# Fitting a helical minibinder to a Streptomyces thioesterase domain

Covering a protein surface means stripping away its water, which is favorable for hydrophobic side chains but costly for polar groups left without partners. This site on a Streptomyces thioesterase domain-containing protein presents both kinds, spread across strands and loops.

Target sequence: MTTTAAPPRLEHACEVALRPNDFDWAGHLNNSVYVQLLETGRWEWGRAHGGDLSEGTPVAVVLQLQLDYLKAVDWDPVGRLVVRTSLVEQTAYSFTLAQDVERADGTAVARGRVRLGLVDRDTKRIRRADLHALLNLPEGDR

Starting 65-residue minibinder: SQAEQNRRLLEQMLEEIIERYGDDLSPQVLDLYRAMLEQVRNGMPASDVADLLDEVAKIAEELAR

Structure prediction before any mutation:
Amino acid sequence: MTTTAAPPRLEHACEVALRPNDFDWAGHLNNSVYVQLLETGRWEWGRAHGGDLSEGTPVAVVLQLQLDYLKAVDWDPVGRLVVRTSLVEQTAYSFTLAQDVERADGTAVARGRVRLGLVDRDTKRIRRADLHALLNLPEGDR
Amino acid sequence: SQAEQNRRLLEQMLEEIIERYGDDLSPQVLDLYRAMLEQVRNGMPASDVADLLDEVAKIAEELAR
């Protein structure tokens, strides 16, 4: 038996543009913008893997968010950030995404961990965190 | 039985979360915890109770920090 690689972590990178209104009075990126960038990154991560975290059924709900700010982001009229998202944990009722916000050169400026649960849109009942049902993954991408 | 103990503990944890944090939670998250409590009370299977208990215990621990 050959040694197999670790299972795929379902990674995705999403490029985002910044606006002058995203910055506070001190010239730093607003905290609320970081949270919005992470959310956009999760939506694109879902779509990249065949799912819809926000408008499908079941829908993903953020149960917990931890965000560490590593480096300041100053206004730059041509600046873009990358939100890199990957799956790092799955339990019976949740899955956890690691999300890095990076400069174009790959330098991490913020790091998040987001625990999500699944709920039925119509009944609001919690469902098991079955990523095959959420993302429509092929059997081999488990 | 272990199944009965798990159900009681899960109900207690959900009731505590709603009581202590209900005014601070978003309406959507509060509704989720209330729906979980209803599911548990209305005959959630024992294996589902055990797994959900593990998840809710982690959440409660982090909320208390």

All structures and binding effects here come from computation, not experiment. Each variant is made from the best design so far and compared with it, beginning with a design that has no reliable predicted placement on the target. Residues belong to the binder unless labelled as the target's.

## D31K/L32A/S47T/K58Y

D31K/L32A/S47T/K58Y ranks worse than the start. Helix 2 has a charge reversed and a leucine trimmed, while helix 3 gains a threonine and a tyrosine. Neither design docks convincingly, so contacts cannot explain the difference.

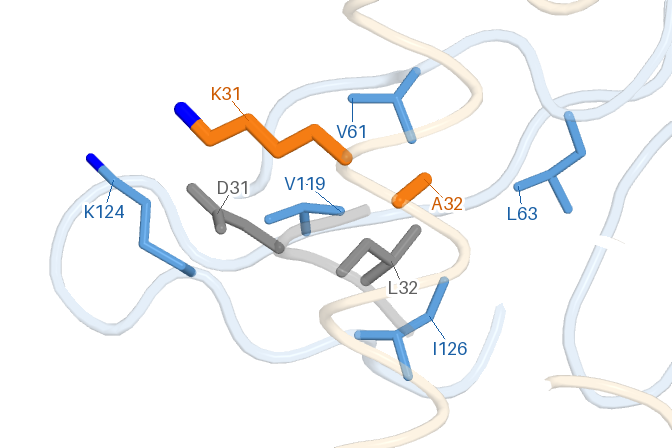
L32A/D31K is shown near target L63, V119 and I126, with old side chains gray, new ones orange and target residues blue. The close-ups each come from a single predicted structure, whose polar contacts are dashed; the text counts only contacts that most of the models share.

## Q39I/D51P/E62D

Q39I/D51P/E62D underperforms in silico. Proline lacks the backbone NH that helices use for hydrogen bonding and may disturb helix 3, although there is no dependable interface to inspect.

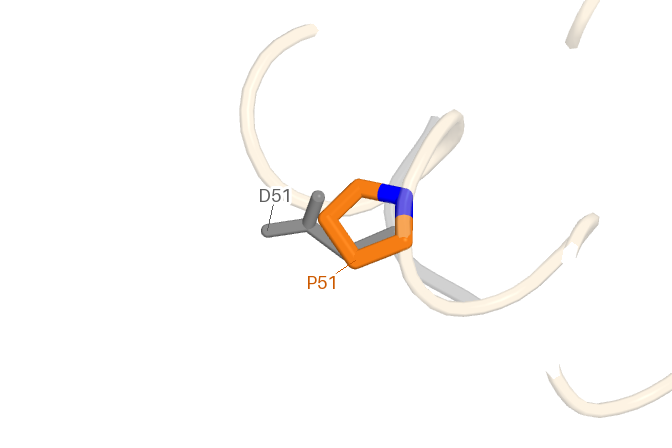
D51P is shown with the old binder laid onto the new pose and no target residue close enough to draw.

## Q39D/D51R

Q39D/D51R is predicted to weaken binding. It adds negative charge to helix 2 and reverses a charge on helix 3, but the placement remains uncertain.

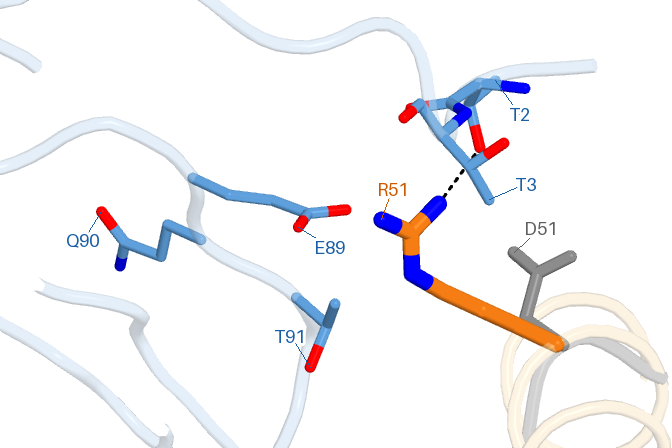
D51R appears near target T2, E89 and T91, with the old binder laid onto the new pose.

## Q39Y/E55I/K58Q

With Q39Y/E55I/K58Q, the design ranks worse. Adding an aromatic ring and removing charges brings no well-defined complex.

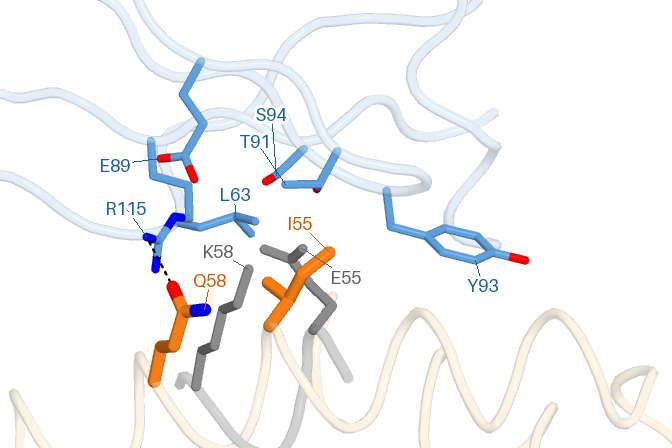
E55I/K58Q is shown with target E89, T91, Y93 and R115.

## L32K/D48Q/D51F/E55Y

L32K/D48Q/D51F/E55Y underperforms in silico. Helix 3 loses acidic groups and helix 2 trades leucine for lysine, again without trustworthy contacts to interpret.

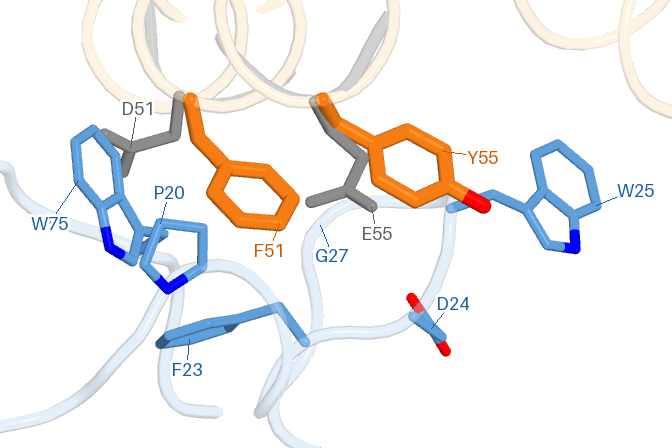
D51F/E55Y appears near target F23, W25 and W75, with the old binder laid onto the new pose.

## Q39H/L52F/E55D

Q39H/L52F/E55D ranks worse, leaving the start as the best design so far. It introduces rings at 39 and 52 and shortens the acid at 55, but the docking stays unresolved.

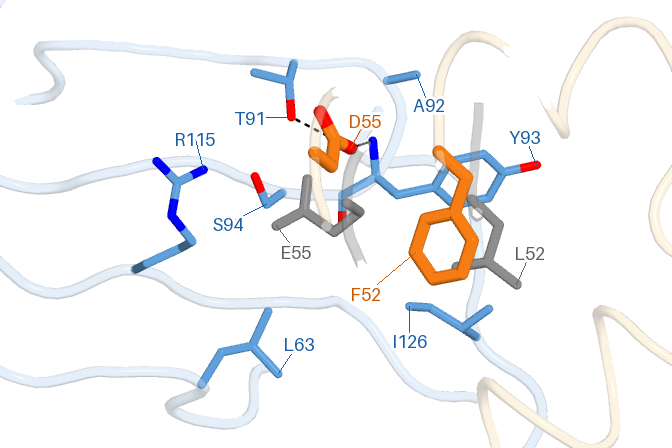
E55D/L52F is shown with target T91, Y93 and I126.

## A35S/E55D

A35S/E55D is predicted to strengthen binding greatly and is carried forward. A defined interface now appears. S35 hydrogen-bonds to the backbone of target K124, while D55 hydrogen-bonds to target T91 and the backbone of target Y93, also resting against that tyrosine.

Aspartate is shorter and less flexible than glutamate, which may suit this loop. However, E55D was also in the preceding variant, and neither mutation is tested alone.

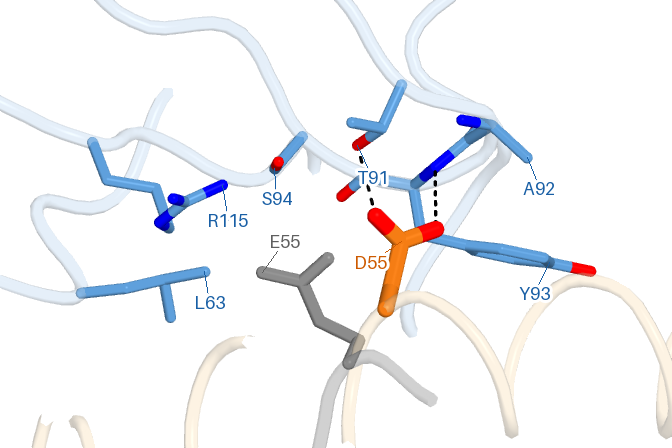
E55D is shown with target T91, A92 and Y93.

## L32D/I59N

L32D/I59N ranks far worse. L32 had nestled against target V119 and I126, and I59 against target Q64 and R115. With both made polar, the binder loses its defined placement. Burying a carboxylate among hydrocarbons is plausibly part of the cost.

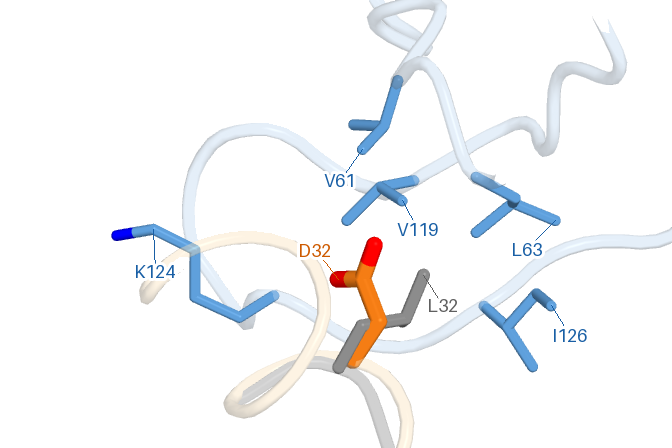
L32D is overlaid on the earlier pose, near target V119 and I126.

## D51V/D55F/K58N/R65L

D51V/D55F/K58N/R65L is predicted to destabilize the complex severely, and no reliable arrangement remains. It removes the groups behind D55's hydrogen bonds, D51's salt bridge to target R128 and K58's to target E89, whereas R65 had no steady partner. Hydrophobic replacements probably leave the target's polar groups unsatisfied.

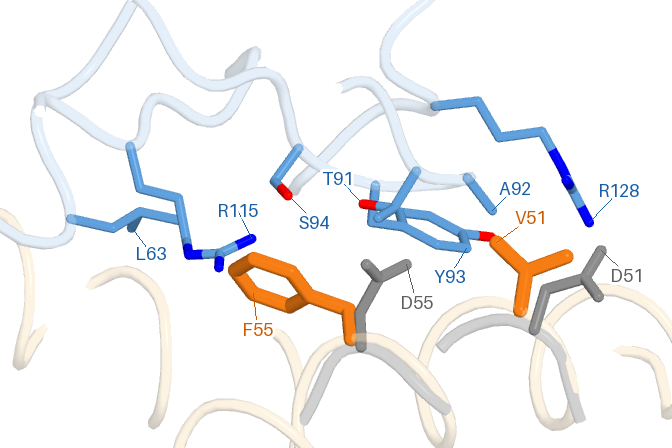
D55F/D51V is overlaid on the earlier pose, near target T91, Y93 and R128.

## Q39I/D51Q/R65E

Q39I/D51Q/R65E underperforms by a wide margin in silico, and the docking becomes uncertain. Q39 had leaned on target R125, and D51 on target A92, Y93 and R128. Neutral glutamine cannot reproduce D51's salt bridge, though the other mutations may also matter.

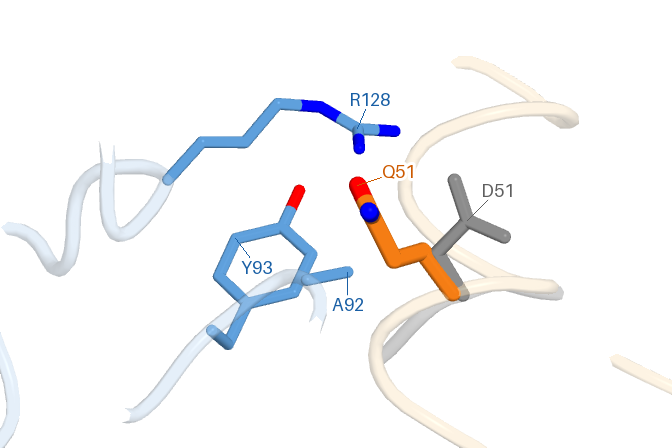
D51Q is overlaid on the earlier pose, near target A92, Y93 and R128.

## V29Y/D48S/R65M

V29Y/D48S/R65M ranks far worse and cannot be placed with confidence. Serine forfeits D48's salt bridge to target R128. Tyrosine may also be too bulky where V29 only grazed target V62.

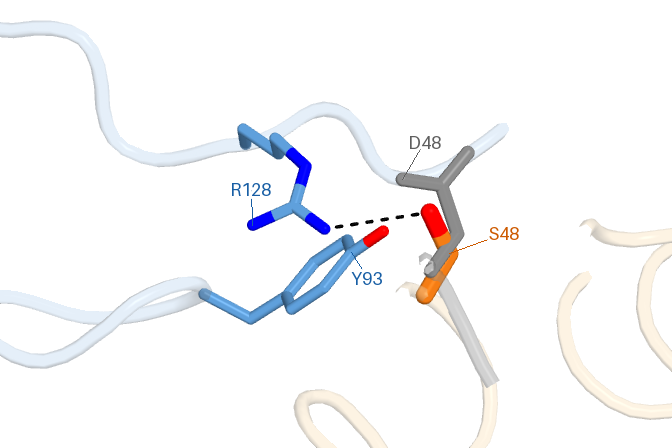
D48S is shown with target Y93 and R128.

## V29A/L32F/N42A/K58M

V29A/L32F/N42A/K58M outperforms the best design so far in silico and replaces it. F32 keeps leucine's contacts with target V119 and I126 and extends to target L63 and G117. Glycine has no side chain, so it plausibly leaves a hollow for the ring. A29 settles against target L63.

M58 trades the salt bridge with target E89 for contact with target T91, while A42 has no steady partner. Elsewhere, L52 gains contact with target I126 and D51 loses its packing against target Y93. Better hydrophobic fit is a reasonable inference, but no single mutation can be credited.

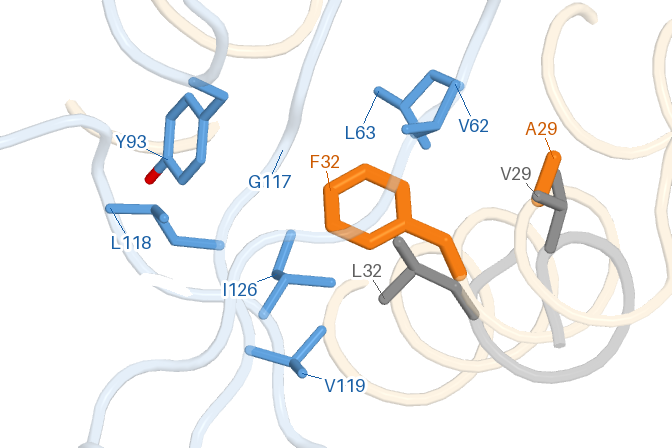
L32F/V29A is shown with target L63, G117, V119 and I126.

## A29M/F32I/Y33M/L52F

A29M/F32I/Y33M/L52F is predicted to weaken binding sharply, leaving no clear binding mode. It removes the F32 ring, enlarges A29 beside target L63, and replaces Y33, which skimmed that leucine. It also enlarges L52 beside target Y93 and I126. All the new residues are hydrophobic, suggesting that shape matters as well as greasiness.

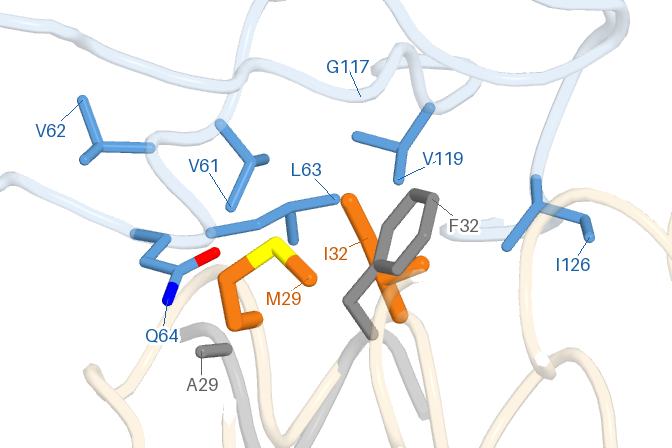
F32I/A29M is overlaid on the earlier pose, near target L63, G117 and V119.

## Q5E/D24Q/Q28E/R65Q

Q5E/D24Q/Q28E/R65Q ranks better and is kept. Positions 5 and 24 have no steady target contact, 28 brushes target V61 before and after, and 65 loses a faint contact with target Q66. These contacts do not explain the gain, although a more negative binder might suit the site's basic residues.

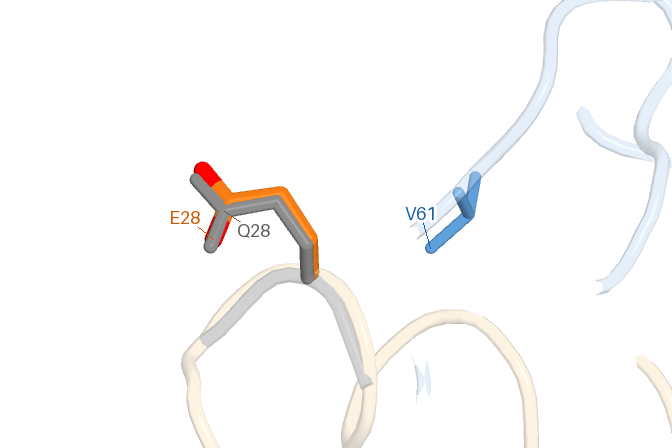
Q28E is shown with target V61.

## A29W/D48V/L52I/M58S

A29W/D48V/L52I/M58S underperforms heavily in silico, with no dependable placement. Tryptophan may crowd target L63, and valine cannot replace D48's salt bridge to target R128. The variant also reshapes L52, beside target Y93 and I126, and shortens M58, which reached target T91 and R115.

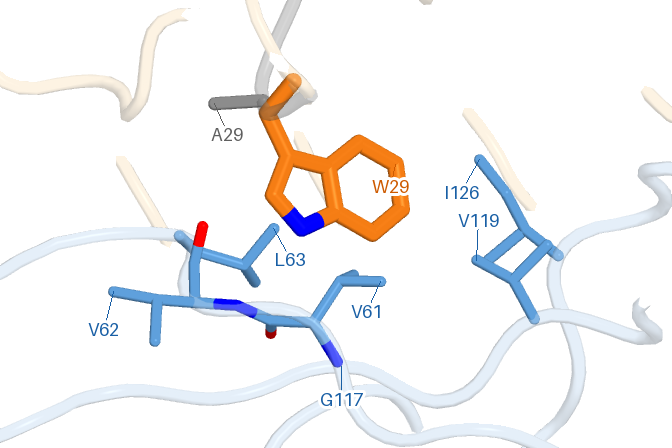
A29W is shown with target V61, V62 and L63.

## L10A/S35A/S47D

L10A/S35A/S47D is predicted to stabilize the complex and becomes the best design so far. Restoring A35 gives up the hydrogen bond to the target K124 backbone, leaving light contact with target K124 and I126, so that bond appears dispensable here.

Position 10 still has no steady partner, and 47 still only grazes target R128, though its new charge may help. M36 gains contact with target Y93 as L52 loses it with target I126. The source of the improvement is unclear.

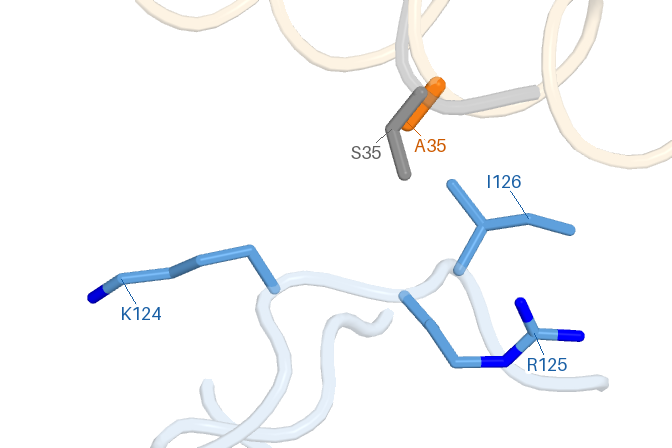
S35A is shown with target K124, R125 and I126.

## A35N/Q39F/D48E

A35N/Q39F/D48E ranks far worse, even though N35 hydrogen-bonds to the target K124 backbone. F39 lies against target R125 and I126 but cannot make Q39's hydrogen bond to the latter's backbone. E48 only brushes target Y93 and R128, losing D48's salt bridge, and D51 also loses its packing against that arginine. Keeping a charge apparently does not guarantee keeping its geometry.

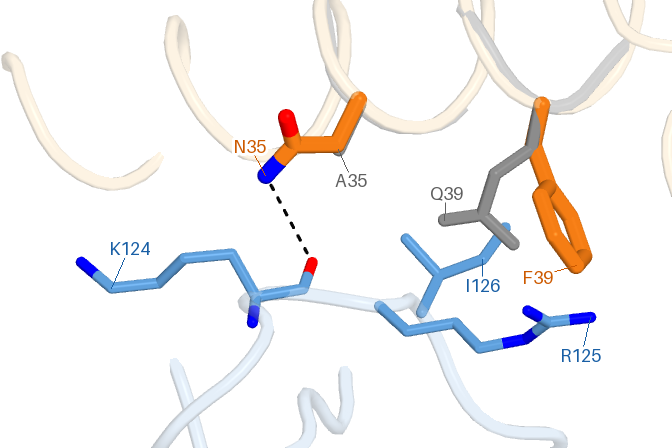
Q39F/A35N is shown with target K124, R125 and I126.

## Y33M/A35S/D51H/E62K

Y33M/A35S/D51H/E62K is predicted to weaken binding and is set aside. H51 still touches target A92 but loses the salt bridge to target R128. K62 rests on target Q64, whereas E62 paired with target R115. Position 33 still skims target L63.

S35 regains its bond to the target K124 backbone, D55 gains one to target S94, and Q39 adds packing against target I126. These gains seemingly fail to offset the lost charge pairs.

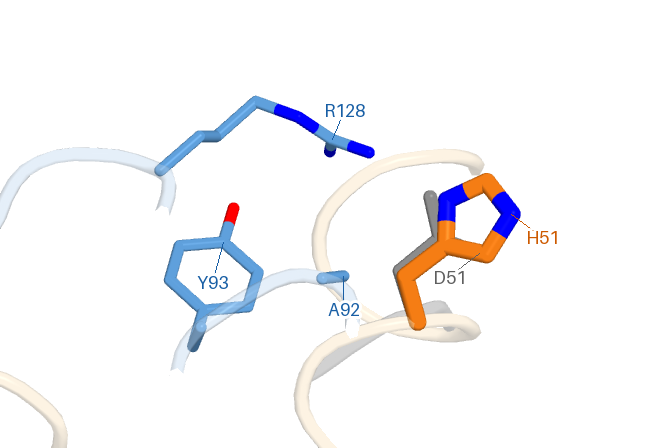
D51H is shown with target A92, Y93 and R128.

## The final design and what the predictions favor

The overall best is the design reached with L10A/S35A/S47D. It ranks far better than the start and has a confidently predicted interface. Its net mutations are Q5E/L10A/D24Q/Q28E/V29A/L32F/N42A/S47D/E55D/K58M/R65Q.

Final sequence: SQAEENRRLAEQMLEEIIERYGDQLSPEALDFYRAMLEQVRAGMPADDVADLLDDVAMIAEELAQ

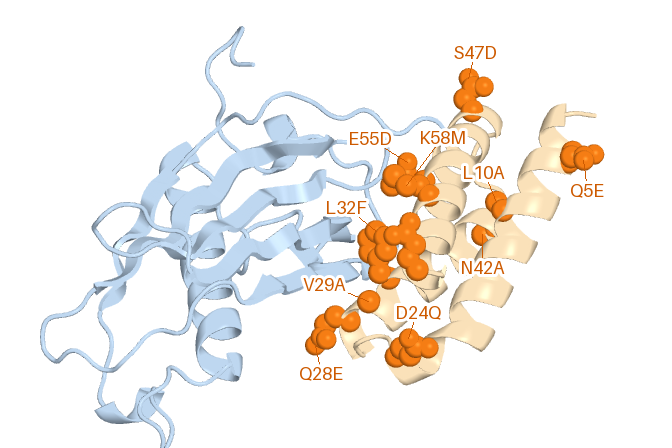
The final complex shows the target in pale blue and the binder in pale orange, with side chains that differ from the start as orange spheres.

On helix 2, the predictions favor a fitted hydrophobic face: small A29 against target L63, aromatic F32 across target L63, G117, V119 and I126, and M36 against target Y93 and I126. Beside them, the Q39 amide hydrogen-bonds to the target I126 backbone.

On helix 3, they favor well-placed acids. D48 and D51 pair with target R128, and E62 with target R115. D55 hydrogen-bonds to target T91 and the backbone of target A92 and Y93, and D54 to target T2. Hydrophobic L52 meets target Y93, while M58 lies against target M1, T91 and R115.

Because mutations came in groups, the warnings are inferences. The predictions disfavor bulk at 29, charge or lost ring area at 32, a hydrophobic residue at 39, reshaping L52, and replacing the acids at 48, 51, 55 and 62, even with glutamate at 48.